Target, human interleukin-23 subunit alpha: RAVPGGSSPAWTQCQQLSQKLCTLAWSAHPLVGHMDLREEGDEETTNDVPHIQCGDGCDPQGLRDNSQFCLQRIHQGLIFYEKLLGSDIFTGEPSLLPDSPVGQLHASLLGLSQLLQPEGHHWETQQIPSLSPSQPWQRLLLRFKILRSLQAFVAVAARVFAHGAATLSP

Starting minibinder, 65 residues: MSERRREFRRMFRDFYDLFELVMELIEMYLESGSEELRELARKYMAEMVEMFREMLRRFGLEAAQ

In silico complex, binder last:
């Protein structure tokens, strides 16, 4: 099923790196007594960020039938989150705490994206959220929301790569 | 009059969002003991209080004296 010459991921390397991403995302924003106080239907930036849906072919059967659709969705999300973490939302004020793992998280997102690399994807949207909030506190709140969404995203990615490493690699 | 209502709602929404941030910073501080989180929470709590005072002032809701 894989194209000769290596569109297939290095499943074990992707598994290891996605597990590292899960650890880093948790370290960047631990869930401390979290209870979602907002009602369903709140306008959230998490609705504008990538997430893996049931129809994306990332379940075990979908991966067996055609893993490329799921892998493309994951790759698109990795690039989108990498761009967010490199944007002024995270690089502007307030400065990250000195021991923040966000820098490692950013680098690891790029690393996993490169492991999945097809050269020059054009499915990526150039549509960056064009408005970073102007106030530092608004930016910090947005960072927390993005990091929580990223935690959910990388958890799904890690399950996909664990499945692929266990069942799809030789 | 509807413009004043929109202005109030916008200011209150900002206040509510800042309150949410302050709550989260306090919870993170209480869990971790991080002095940096305590300072952030103090800083943004002060901004929240000033934002609330400005809302009261702008809409004539200040207490006397």
């Amino acid at each position: 099923r894989a194209v000769p010459g290596g569109s297939s991921p290095a499943w074990t390397q992707c598994q290891q790196l996605s597990q590292k991403l899960c650890t880093l995302a948790w370290s960047a924003h631990p869930l401390v007594g979290h209870m979602d106080l907002r009602e369903e239907g709140d306008e959230e930036t998490t609705n504008d960020v990538p997430h893996i849906q049931c129809g994306d072919g990332c379940d075990p059967q979908g991966l067996r039938d055609n893993s490329q659709f799921c892998l493309q969705r994951i790759h698109q999300g990795l690039i989108f989150y990498e761009k967010l973490l490199g944007s002024d939302i995270f690089t502007g004020e307030p400065s990250l705490l000195p021991d923040s793992p966000v820098g490692q998280l950013h680098a690891s997102l790029l690393g996993l994206s490169q492991l999945l690399q097809p050269e020059g994807h054009h499915w990526e949207t150039q549509q960056i959220p064009s408005l970073s909030p102007s106030q530092p506190w608004q930016r910090l709140l947005l960072r927390f929301k993005i990091l929580r969404s990223l935690q959910a995203f990388v958890a799904v990615a890690a399950r996909v790569f664990a499945h692929g490493a266990a069942t799809l690699s030789p | 009059m509807s413009e004043r209502r929109r202005e109030f709602r916008r200011m209150f929404r900002d206040f509510y969002d800042l309150f949410e941030l302050v709550m989260e910073l306090i919870e993170m501080y209480l869990e971790s003991g991080s002095e940096e989180l305590r300072e952030l929470a103090r800083k943004y709590m002060a901004e929240m209080v000033e934002m609330f005072r400005e809302m009261l002032r702008r809409f004539g809701l200040e207490a006397a004296q």

The site centres on a hydrophobic helical face formed by target Trp137, Leu140, Leu141 and Phe144, bordered by Val32 and a charged loop carrying Arg38. The binder lays helix 1 across it, with support from helix 2. All structures and outcomes here are computed, so each change in binding is a prediction rather than a measurement.

Trial 1 makes E27A at a helix 1 glutamate with no steady target contact. Predicted binding is essentially unchanged, and the starting design stays. Ala27 packs against target Gly33 and Met35, but binder Glu24 loses target Phe144, so gains and losses may cancel.

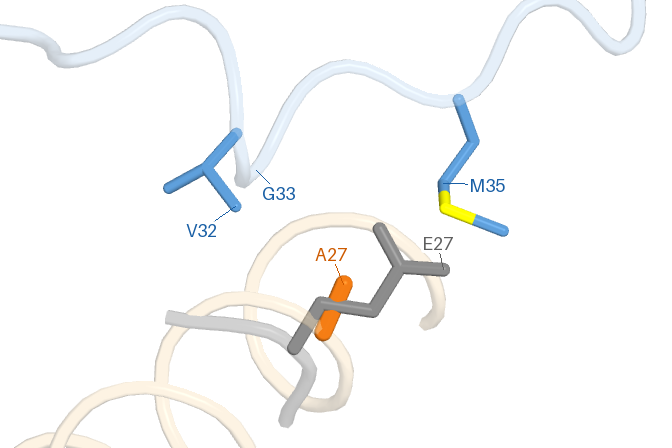
E27A beside target Val32, Gly33 and Met35, with the old side chain gray, the new one orange and target residues blue. These views use one predicted model apiece and draw its polar contacts as dashes; the text goes by what most predictions agree on, which may be fewer bonds.

Trial 2 combines Y16D, E20T and M28T. Tyr16 has no regular partner, while Glu20 rests on target Leu141 and Met28 on target Phe144. The variant ranks worse. The pose shifts, and the threonines meet target Leu37 and Val32 instead. Binder Leu25 also leaves Phe144, so poorer coverage of that ring is a plausible cause.

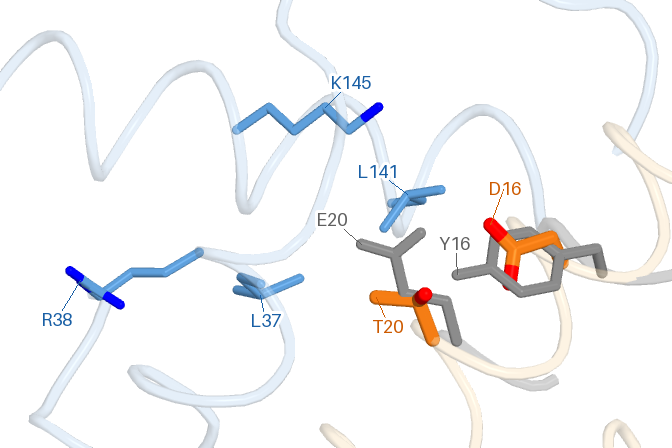
E20T and Y16D with target Leu37, Arg38, Leu141 and Lys145.

Trial 3 introduces L18M, E20S and Y44V. Leu18 and helix 2's Tyr44 both touch target Trp137, and Glu20 touches target Leu141. Predicted binding is sharply reduced. No reliable pose emerges, so lost packing around the tryptophan is only a guess.

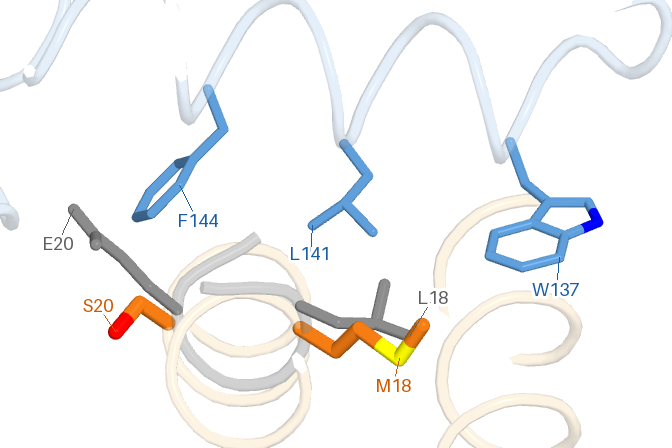
E20S and L18M near target Trp137, Leu141 and Phe144, with the old binder overlaid on the new pose.

Trial 4 tests L21I alone, at a leucine contacting target Trp137, Leu140, Leu141 and Phe144. It is expected to be a weaker binder, and its placement is uncertain. Isoleucine branches closer to the backbone, which suggests that this central position needs a particular shape as well as hydrophobicity.

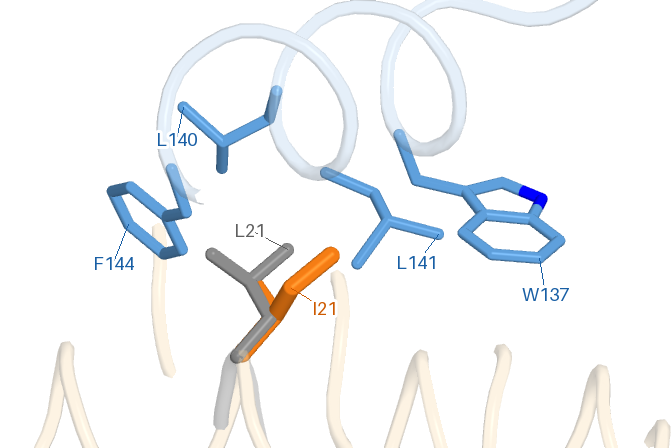
L21I among target Trp137, Leu140, Leu141 and Phe144, with the old binder overlaid on the new pose.

Trial 5 makes D17V, E20A and E27T. Asp17 forms a salt bridge with target Arg38 and lies against Trp137 and Leu141; binder Glu20 shares Leu141, and Glu27 is free. The design ranks far worse and cannot be placed with confidence. Losing the salt bridge may contribute, but three acids disappear together.

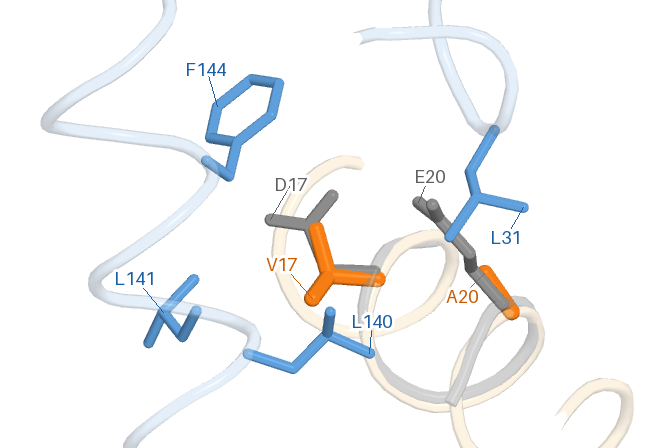
D17V and E20A near target Leu140, Leu141 and Phe144, with the old binder overlaid on the new pose.

Trial 6 brings M1L, L18Y and M28A. Met1 makes no lasting contact, Leu18 touches target Trp137, and Met28 touches target Phe144. The modelled interface deteriorates. Tyr18 keeps the tryptophan, while Ala28 meets target Pro30 and Leu31 instead of Phe144. Alanine may be too short to cover that ring, though its effect is not isolated.

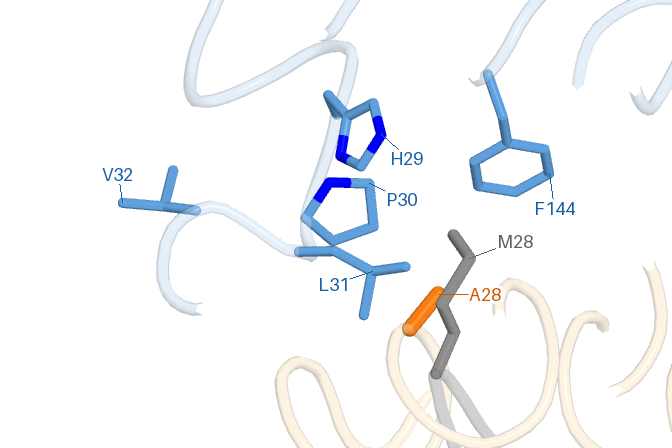
M28A with target Pro30, Leu31, Val32 and Phe144.

Trial 7 tries R13K, Y16R and M23R. Arg13 sits near the like charge of target Arg38, while Tyr16 and Met23 lack steady partners. Predicted binding is improved, and this becomes the running best. Arg16 forms a salt bridge with target Asp42, and neither Lys13 nor Arg23 holds a contact. Relieved repulsion and the new ion pair could both help.

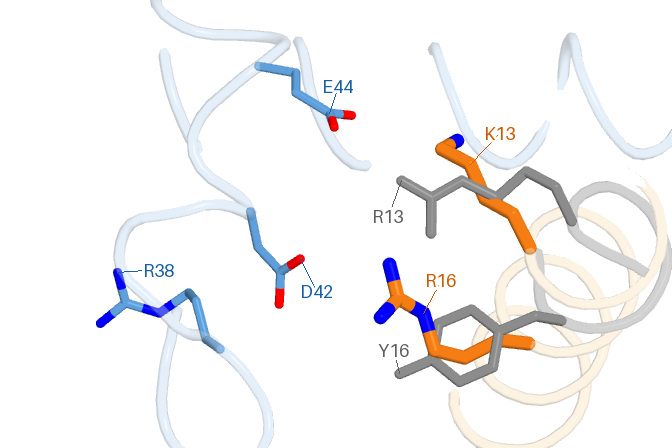
R13K and Y16R with target Arg38, Asp42 and Glu44.

Trial 8 makes R23F, S34M and Y44I. Of the old residues, only Tyr44 engages the target, at Trp137. A much weaker binder is predicted, with no dependable pose. As in trial 3, a smaller branched residue may fail to replace the tyrosine ring, although other substitutions accompany it both times.

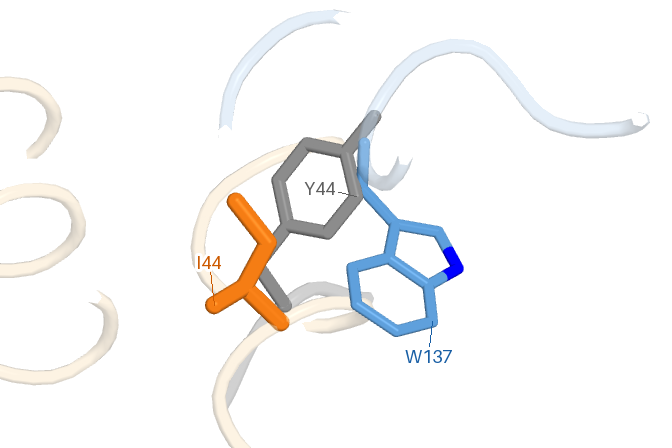
Y44I beside target Trp137, with the old binder overlaid on the new pose.

Trial 9 isolates L18Y, where leucine lies against target Trp137. It ranks worse. Tyr18 keeps the packing and adds a hydrogen bond to the tryptophan, but binder Asp14 loses Trp137 and binder Met28 loses target Leu31. The new bond may not repay that disturbance.

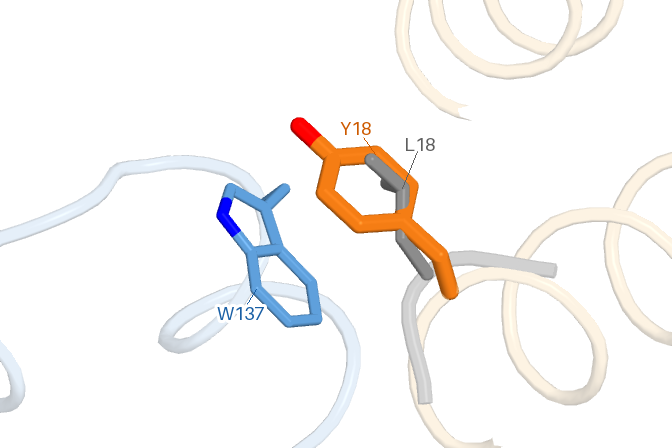
L18Y beside target Trp137.

Trial 10 joins L18Y with E24I and R42E. Leu18 touches target Trp137, Glu24 touches target Phe144 and pairs with Arg148, and binder Arg42 has no partner. Predicted binding holds about level, so nothing is kept. In a shifted pose, Tyr18 hydrogen bonds to Trp137 and Ile24 covers Phe144 without the salt bridge. A nonpolar neighbour for that ring may offset the tyrosine's cost.

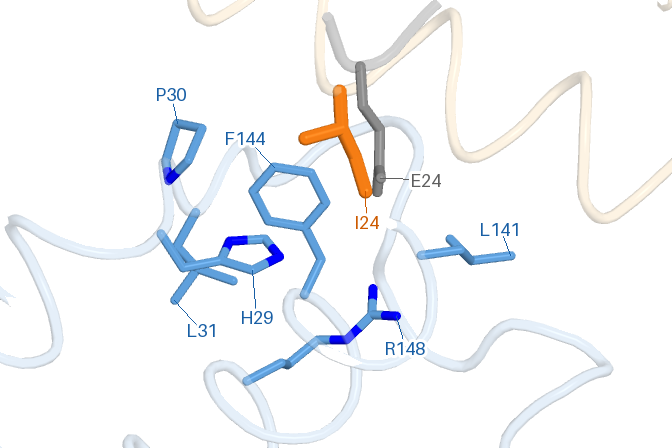
E24I with target His29, Pro30, Phe144 and Arg148.

Trial 11 combines L18Y and E24I with F12R. Leu18 and Glu24 start with the same partners, and Phe12 has none. The modelled interface improves slightly, and all three substitutions carry forward. Tyr18 again bonds to target Trp137, while Ile24 reaches target His29 as well as Phe144. Arg12 makes no steady contact, so any contribution from it is probably indirect.

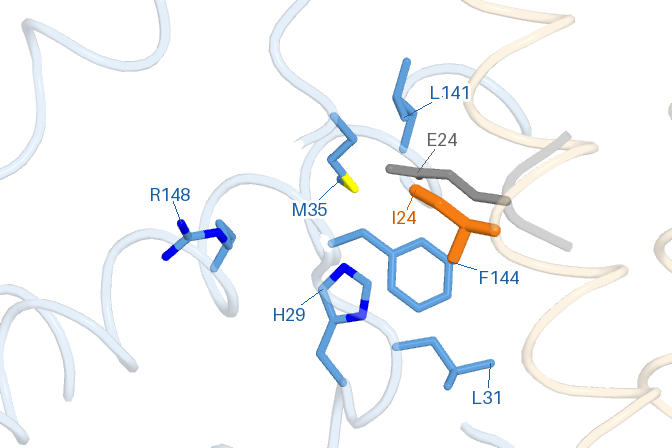
E24I with target His29, Met35, Phe144 and Arg148.

Trial 12 makes E27A, S32E and A64P, all at positions without stable target contacts. It ranks about the same and is not retained. The pose shifts, Ala27 meets target Val32, and Glu32 grazes target Pro30. Binder Ile24 loses target His29 and binder Leu25 loses target Leu140, perhaps balancing those gains.

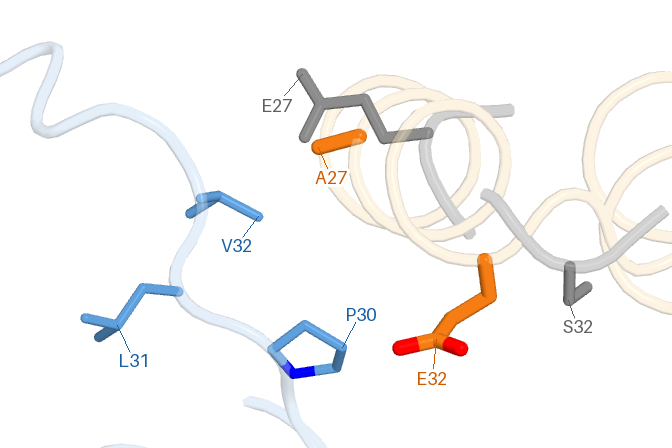
E27A and S32E with target Pro30, Leu31 and Val32.

Trial 13 tests M51L in helix 2. Met51 touches target Trp137 in the starting design but no longer does so consistently. Predicted binding is slightly improved, and Leu51 joins the running best. It has no steady target contact either, so the contacts do not explain the gain.

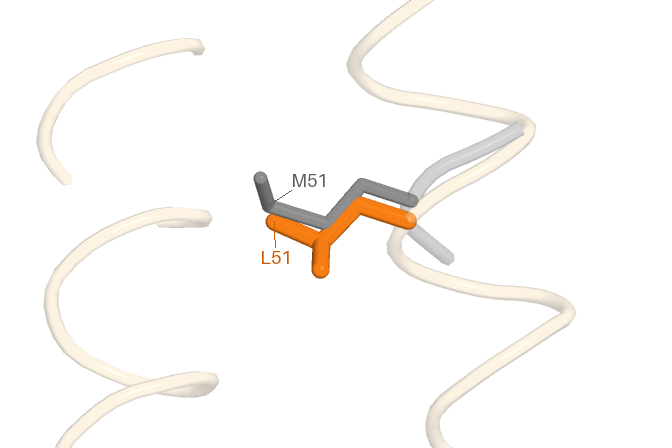
M51L, with no target residue near enough to draw.

Trial 14 makes L37I, where the binder's helix 2 rests on target Leu97. The modelled interface is about as good as before, and leucine stays. Ile37 keeps the same partner, suggesting that this peripheral contact tolerates either shape.

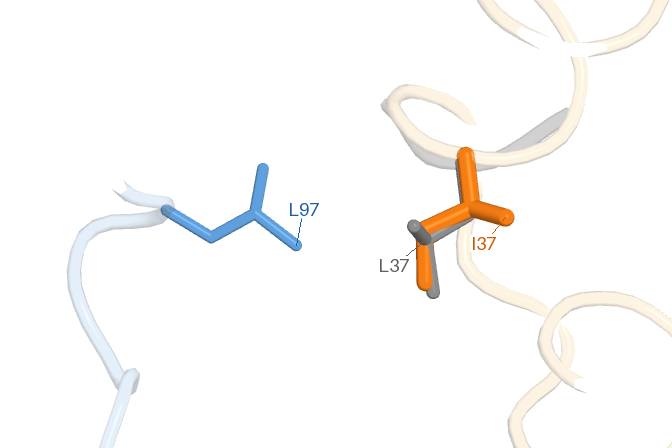
L37I beside target Leu97.

Trial 15 introduces I24F, L25I and E27H. Ile24 touches target His29 and Phe144, Leu25 touches target Leu140 and Phe144, and Glu27 touches target Gly33. Predicted binding is greatly reduced. Phe24 adds target Val32 and Leu141, and His27 bonds to the backbone of target Leu31, but Ile25 only brushes Leu140. Binder Leu37 also loses target Leu97. The additions may come at the expense of more valuable packing.

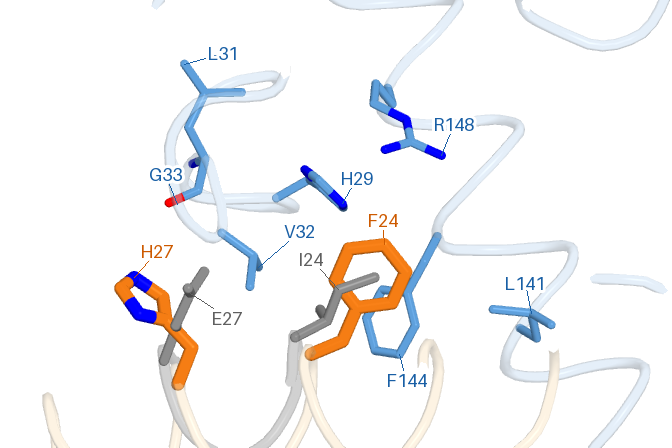
I24F and E27H with target His29, Leu31, Val32, Leu141 and Phe144.

Trial 16 tries E20R, R23N and Y44L. Glu20 lies on target Leu141, Arg23 on target His34 near Arg148, and Tyr44 on target Trp137. The result is expected to be a weaker binder. Arg20 pairs with target Glu39 but approaches the positive Lys145, Asn23 meets target Met35 and Leu37, and Leu44 only skims target Trp137 and Leu140. Repulsion and looser tryptophan packing are both possible causes.

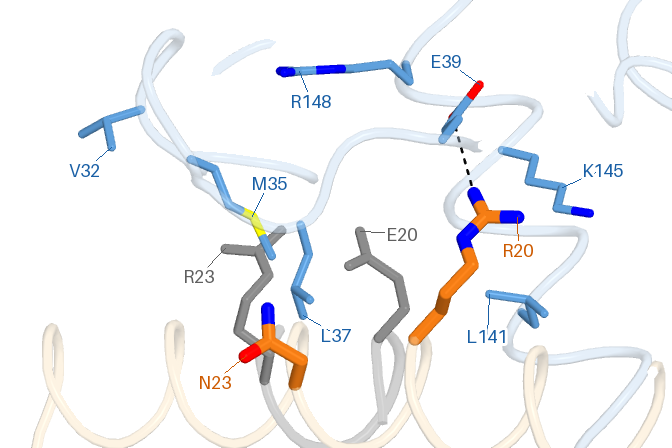
E20R and R23N with target Met35, Leu37, Glu39, Leu141 and Lys145.

Trial 17 makes E31R, R42E and V49M. Glu31 lightly touches target Val32, while the two helix 2 residues have no target partners. The design ranks slightly better and becomes the running best. Binder Arg31 and Glu27 both settle against target Pro30, and Glu42 and Met49 remain unengaged. Packing on the proline may explain the gain, though E31R is not tested alone.

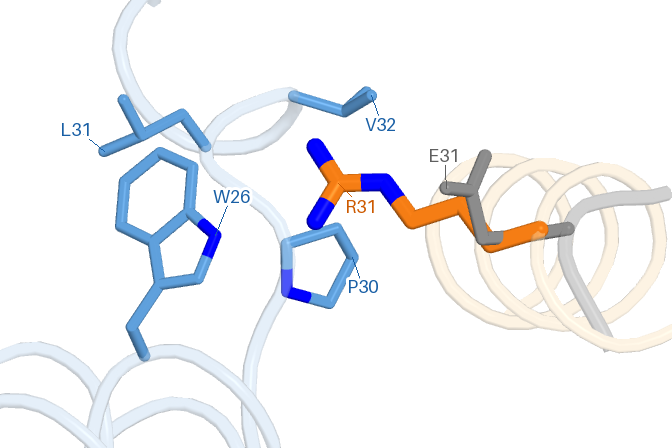
E31R with target Trp26, Pro30, Leu31 and Val32.

Trial 18 combines R12Y, Y18W and R23I. Arg12 is free, Tyr18 packs against and hydrogen bonds to target Trp137, and Arg23 now touches target Leu37. The modelled interface deteriorates. Trp18 keeps the packing without the bond, Ile23 just reaches target Val32, and Tyr12 finds no partner. Binder Asp14 loses Trp137 and binder Arg16 trades target Asp42 for Glu43, so several disruptions may contribute.

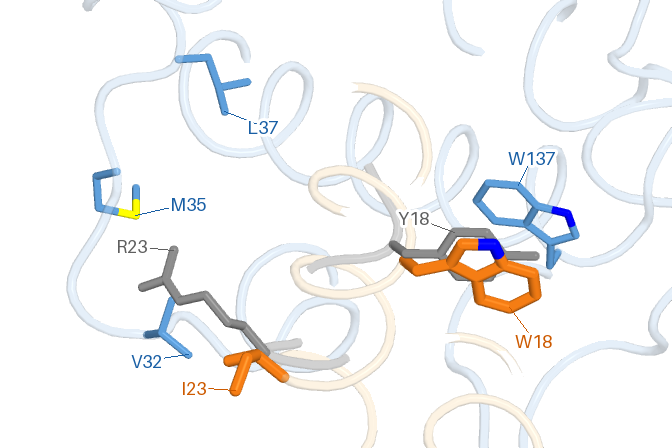
R23I and Y18W with target Val32, Met35, Leu37 and Trp137.

The overall best is the design from trial 17: MSERRREFRRMRKDFRDYFELVRILIEMYLRSGSEELRELAEKYMAEMMELFREMLRRFGLEAAQ

It carries F12R, R13K, Y16R, L18Y, M23R, E24I, E31R, R42E, V49M and M51L. It ranks far better than the start, with moderate confidence in its predicted interface.

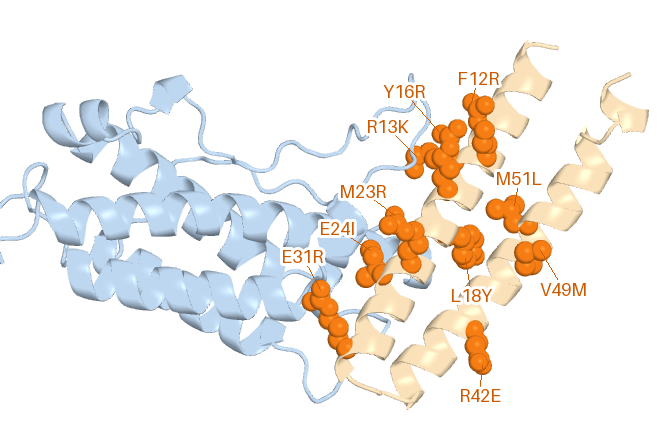
The final complex, with the target pale blue, the binder pale orange and substituted side chains as orange spheres.

For this target, the predictions favor a helix that closely covers the face from Trp137 to Phe144. Binder Leu21 belongs at the centre, with Ile24, Leu25 and Met28 supplying nonpolar surface to target Phe144. Around target Trp137, they favor keeping binder Asp14, Asp17 and the aromatic Tyr44, while Tyr18 earns its place only in combination. At the edges, the preferred designs have Arg16 facing target Asp42, Glu20 on target Leu141 and Arg31 against target Pro30.

The clearest thing to avoid is isoleucine at binder position 21. Evidence from combined substitutions also argues against isoleucine at 25, short side chains at 28, aliphatic residues at 44, removing the acids at 17 and 20, and positive charge beside target Arg38 or Lys145.